# Side-chain replacements in a minibinder against a Cytophagales acylphosphatase

The binder covers a surface of a Cytophagales acylphosphatase where a helix runs beside a β-sheet. Hydrophobic side chains lie between the two, flanked by charged and polar groups on the helix and by the accessible backbone of a strand.

Target sequence: MHTNKKHYKISVIGKVQGVGYRAFAKNIADKLGVKGFVKNEHDGTVYMEAEAPQVTVEKFLLECHKGPQLSKVDHMDIIQVPVTDFTDFNIQTH

Starting minibinder, 86 residues: MEEKIKEAEELLERLRNGEDPDIIEDELEKLIYSTGLKDKEVKEFRVRAEDKEMEYNKKRNNPVSILFALVIAILGLIEAIKKAMQ

All structures and binding effects described here are computed, and none has been measured. Each variant is compared with the parent sequence, the best design up to that point, and its replacements are carried forward only where stated.

## The target's strand, hydrophobic patch and His65

Predicted affinity for the E53Y/N57Y variant goes up. Both positions lie in binder helix 4. Tyr53 rests against target His75, as the glutamate does. Whereas Asn57 only grazes target Met76 and Asp77, Tyr57 lies against His75 and Met76 and hydrogen-bonds to the Met76 backbone. A ring tipped with a hydroxyl plausibly suits this strand, although the variant does not separate the two replacements. Both enter the parent sequence.

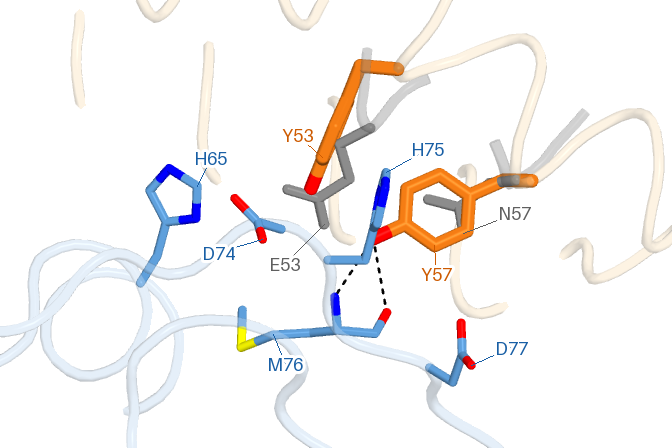
E53Y and N57Y near target His75, Met76 and Asp77, with old side chains in gray, new ones in orange and target residues in blue. Each close-up shows one of several predicted models, with close polar atoms joined by dashes; the discussion ignores those that don't recur across predictions.

The Y57D/F68E variant, modelled in complex with the target, appears to be a much weaker binder. In the parent sequence, Tyr57 engages the strand, while Phe68 of binder helix 5 sits among target Tyr8, Val57, Glu58, Leu61 and Ile78. The variant cannot be placed reliably on the target. A carboxylate is probably costly in this largely hydrophobic patch, but the loss of Tyr57 may also contribute.

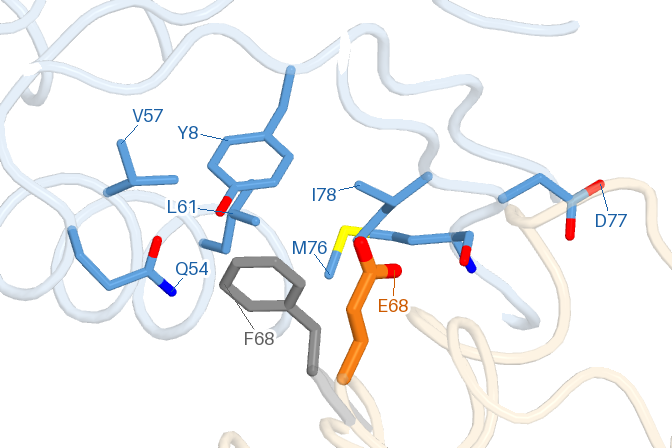
F68E, superimposed on the parent's pose, with target Tyr8, Val57, Leu61 and Ile78.

The R48E variant's computed affinity for the target decreases sharply. Arg48, in a binder loop, touches target His65 and forms a hydrogen bond with it. Glutamate is shorter, oppositely charged and unable to donate such a bond, which may account for the loss. Its own contacts are unknown because the variant's binding geometry is uncertain.

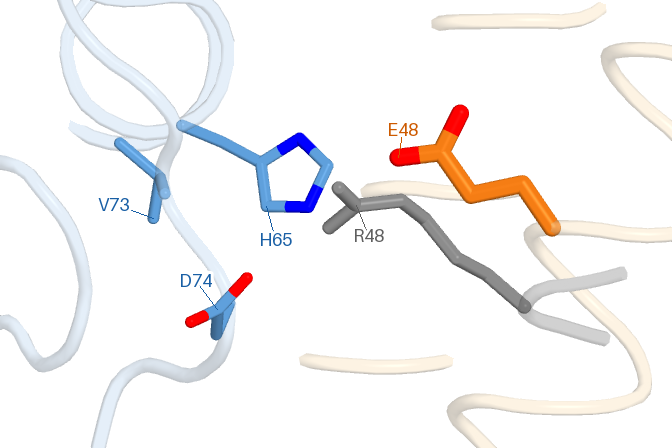
R48E beside target His65, Val73 and Asp74.

The A49K variant's affinity is estimated to be higher than that of the parent sequence. Neither alanine nor lysine at this binder loop position makes a persistent contact with the target, so direct contacts do not explain the gain. An effect on loop conformation or overall charge is possible. Lys49 is carried forward.

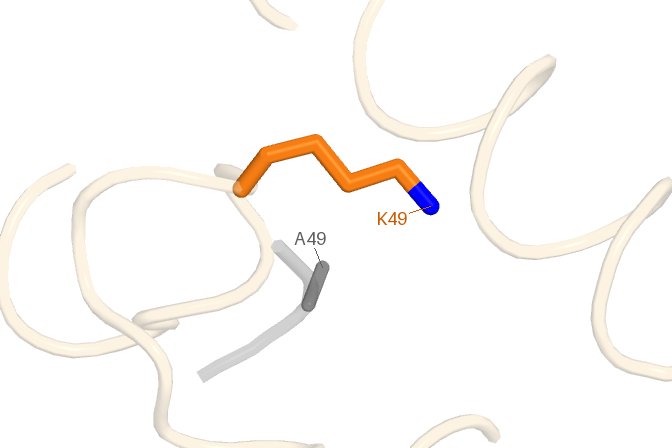
A49K, with the previous binder superimposed on the new pose and no target residue near enough to show.

## Around target Glu58 and Met76

Predicted affinity for the R16K variant goes down steeply. Arg16 in binder helix 1 forms a salt bridge with target Glu58, and lysine preserves it, although elsewhere binder Val64 loses contact with target Ile79. Arginine's broad guanidinium group may hold the binder in a better orientation, but the contacts explain little of so large a drop.

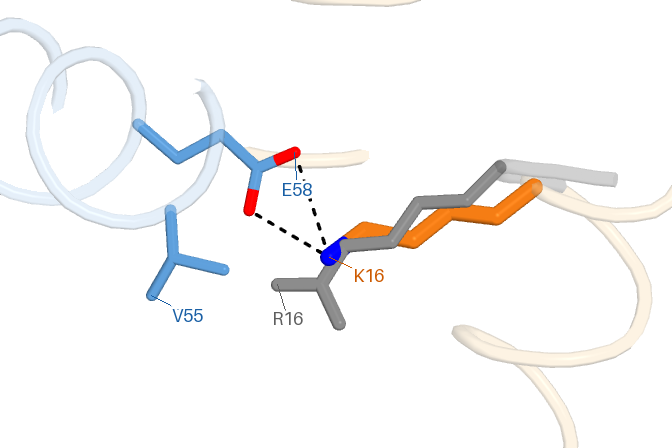
R16K beside target Val55 and Glu58.

The Y57N variant is seemingly a weaker binder in the modelled complex. Restoring the original asparagine gives up the contact with target His75 and the hydrogen bond to the Met76 backbone, leaving only glancing contact with Met76 and Asp77. Binder Tyr53 now reaches Met76 without making up the difference. This reversion isolates position 57 and supports a contribution from Tyr57 itself.

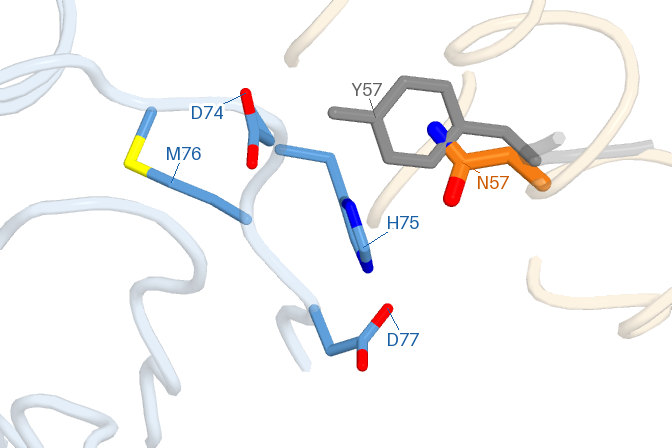
Y57N alongside target Asp74, His75, Met76 and Asp77.

The L75D variant's expected affinity decreases greatly. Leu75 in binder helix 5 rests against target Glu58. Aspartate touches target Leu62 but also brings a negative charge close to Glu58. Repulsion between the carboxylates, together with the loss of nonpolar surface, is the likely cause.

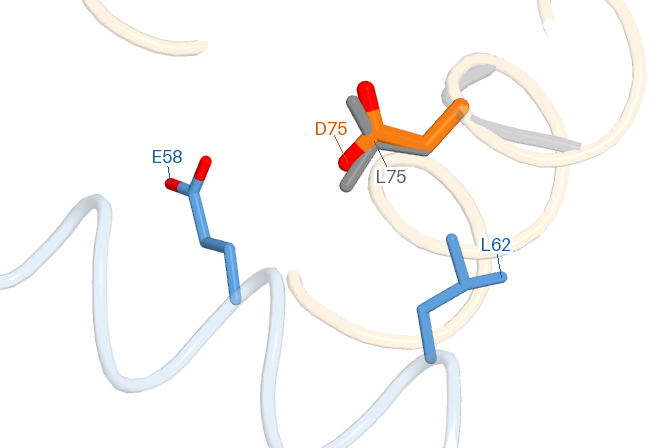
L75D with target Glu58 and Leu62.

The V71K variant's affinity is estimated to be lower than that of the parent sequence. Val71, one turn away on the same binder helix, also lies against target Glu58. Lysine keeps that contact and adds a salt bridge. The new charge pair apparently does not repay the cost of confining a long, flexible side chain where a compact one fits.

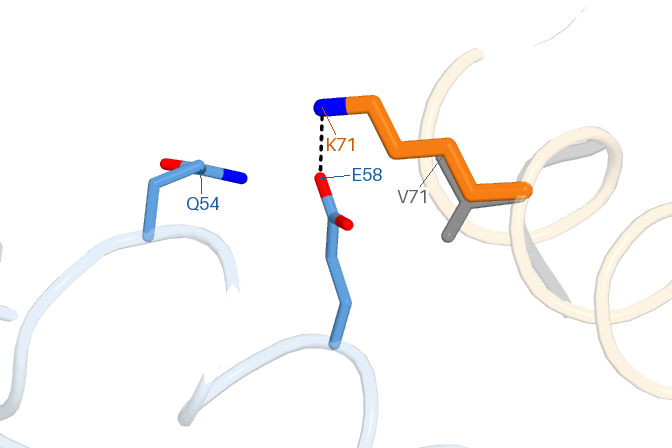
V71K near target Gln54 and Glu58.

## Binder helix 4 against target His75 and Asp77

Predicted affinity for the Y56N variant goes down. Binder Tyr56 lies across target His75 and Asp77 and hydrogen-bonds to the latter, whereas Asn56 has no lasting contact with the target. Asparagine can form hydrogen bonds too, but it is probably too short to reach the strand from here.

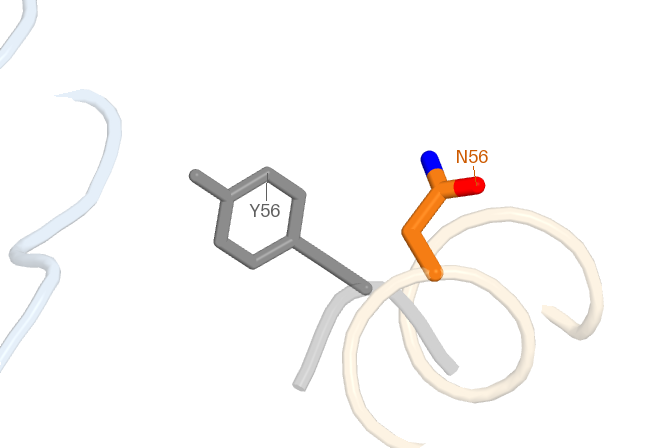
Y56N, with the parent binder overlaid on the new pose and no target residue within drawing distance.

Modelled with the target, the Y57R/R60A variant seems to bind more weakly. It loses both the strand contacts of binder Tyr57 and the salt bridge from binder Arg60 to target Asp77, and neither new residue engages the target consistently. Binder Tyr53 and Tyr56 also leave His75, and Tyr56 loses its hydrogen bond to Asp77. The contacts of helix 4 thus appear to depend on one another, though the effect cannot be assigned to either replacement.

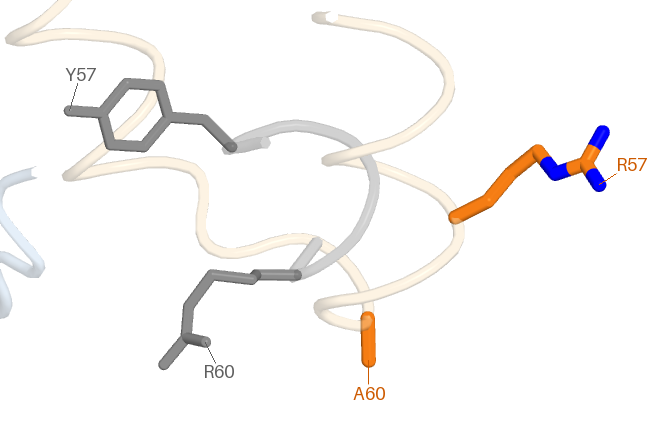
Y57R and R60A, with the parent binder superimposed on the new pose and no target residue close enough to appear.

## The target helix and the adjoining strand

The G76E variant's computed affinity for the target increases. Gly76 in binder helix 5 scarcely reaches target Leu62, while glutamate lies against Leu62 and hydrogen-bonds to target His65. Binder Arg46 gains a hydrogen bond to His65 as well. Glutamate plausibly fills vacant space with its methylene groups while offering the histidine a polar partner, and it generally favors a helix more than glycine does. Glu76 joins the parent sequence.

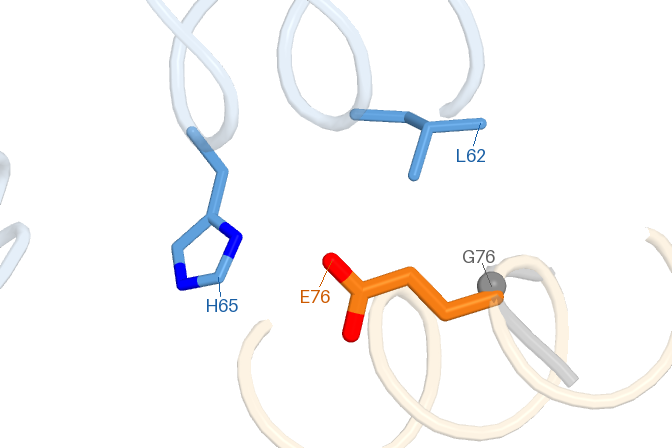
G76E beside target Leu62 and His65.

The V71L variant's affinity is estimated to be far below that of the parent sequence. Leucine touches target Glu58 just as valine does, and binder Arg46 is no longer near the like-charged target Lys72. Neither observation explains the loss. Since lysine also lowers predicted affinity here, position 71 may require valine's small, β-branched shape.

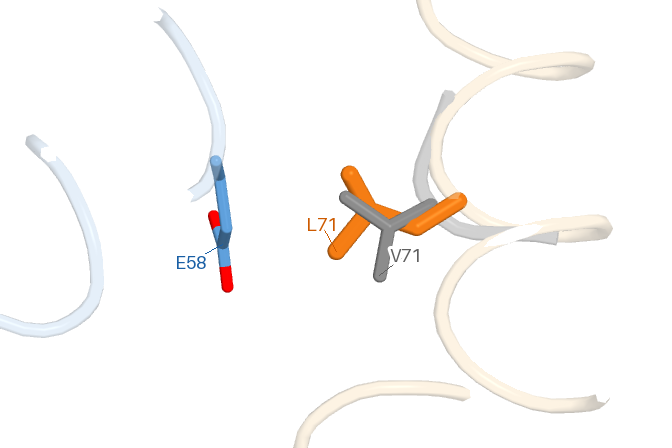
V71L next to target Glu58.

Predicted affinity for the R46D/Y53F variant falls sharply. Despite its proximity to target Lys72, Arg46 in the binder loop hydrogen-bonds to target His65 and to the backbone of Val73 and Asp74. Aspartate sustains no contact with the target. At binder position 53, phenylalanine lies against His65 instead of His75. Loss of the arginine's hydrogen bonds is a plausible cause, but it cannot be separated from removal of the tyrosine hydroxyl.

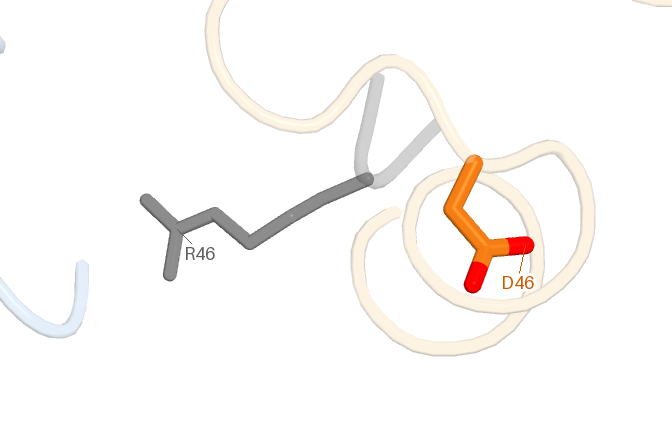
R46D, with the parent binder overlaid on the new pose and no target residue near enough to draw.

## The hydrophobic patch and its polar flanks

The Y53Q/F68Q variant appears to be a far weaker binder when modelled with the target. It removes the binder's ring at position 53, beside target His75, and the one at position 68, among target Tyr8, Val57, Leu61 and Ile78. No dependable arrangement of the complex emerges. Both variants with a polar residue at position 68 behave this way, which suggests a need for a hydrophobic group, although each carries a second replacement.

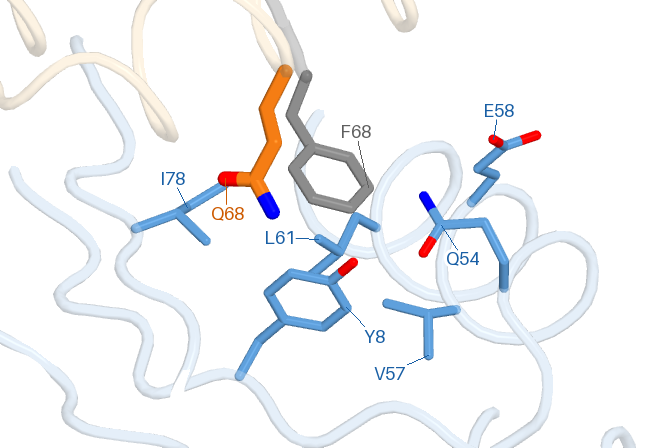
F68Q, superimposed on the parent's pose, with target Tyr8, Val57, Glu58, Leu61 and Ile78.

The R16K/I72Y variant's expected affinity decreases greatly. In the parent sequence, Arg16 pairs with target Glu58, and Ile72 of binder helix 5 fits against target Leu61, Leu62 and His65. The variant's position on the target is unresolved. Tyrosine may be too bulky for this site, but R16K alone already causes a large predicted loss, so the effect of I72Y remains uncertain.

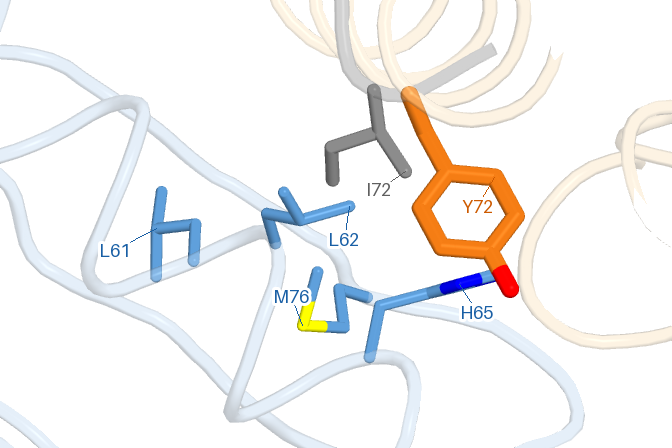
I72Y, overlaid on the parent's pose, with target Leu61, Leu62, His65 and Met76.

The Y56F/R60L variant's affinity is estimated to be much lower than that of the parent sequence. The replacements remove both groups that bond to the side chain of target Asp77, the Tyr56 hydroxyl and the Arg60 guanidinium. Neither nonpolar substitute stays in contact with the target, and binder Arg46 also loses its hydrogen bonds to target His65 and Val73. This acidic part of the strand seems to need polar partners.

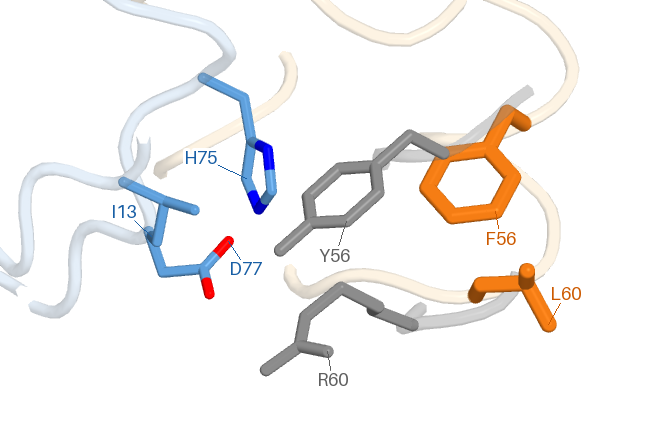
Y56F and R60L with target Ile13, His75 and Asp77.

Predicted affinity for the I72M variant goes down steeply. Methionine retains the binder's contacts with target Leu61, Leu62 and His65 and adds one with Met76, so the contacts alone do not explain the result. Isoleucine's compact, branched shape may fit better than a longer side chain, an inference also compatible with the Tyr72 variant.

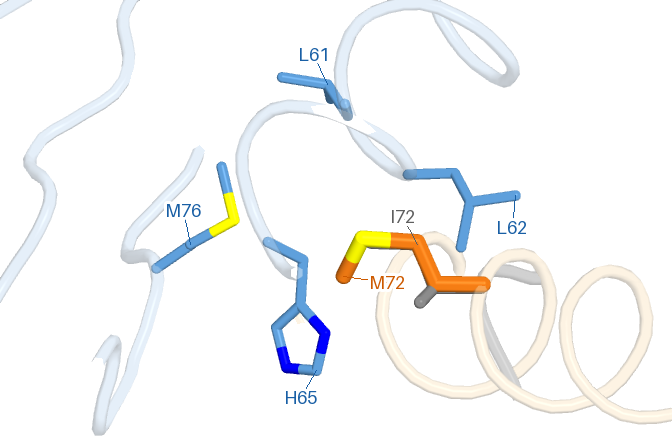
I72M among target Leu61, Leu62, His65 and Met76.

## The interface as a whole

The best design carries A49K, E53Y, N57Y and G76E. It is predicted to bind far better than the starting minibinder, and its interface is modelled with confidence.

Final sequence: MEEKIKEAEELLERLRNGEDPDIIEDELEKLIYSTGLKDKEVKEFRVRKEDKYMEYYKKRNNPVSILFALVIAILELIEAIKKAMQ

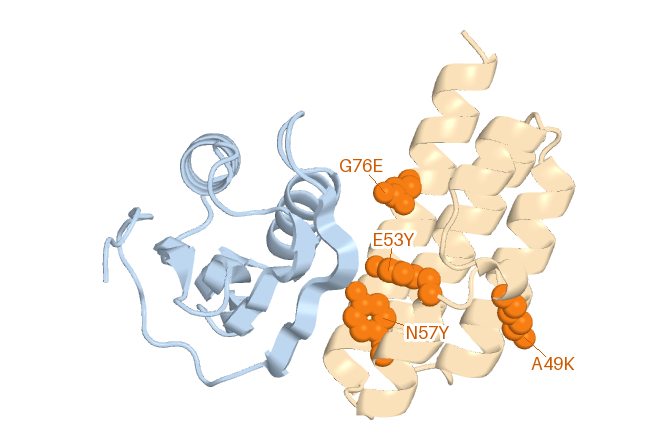
The final complex, with the target in pale blue, the binder in pale orange and side chains that differ from the start as orange spheres.

Over the target helix and the patch beside it, the predictions favor closely fitted hydrophobic binder residues: Val71, Ile72, Leu75 and probably Phe68. Polar groups border them, with binder Arg16 pairing with target Glu58, and binder Glu76 and Arg46 bonding to target His65. In the binder loop, arginine is preferred to glutamate at position 48 and lysine to alanine at 49, although neither makes a persistent contact in the final complex.

Along the target strand, the predictions favor side chains that combine reach with hydrogen bonding. Binder Tyr56 and Tyr57 cover His75 while bonding to Asp77 and the Met76 backbone, respectively. Binder Tyr53 and Arg60 accompany them, though neither is tested alone. The changes to avoid are an acid at position 75 near target Glu58, short or nonpolar residues facing target Asp77, and probably polar groups at position 68. Even conservative replacements at binder positions 16, 71 and 72 carry large predicted penalties, despite preserving those residues' contacts.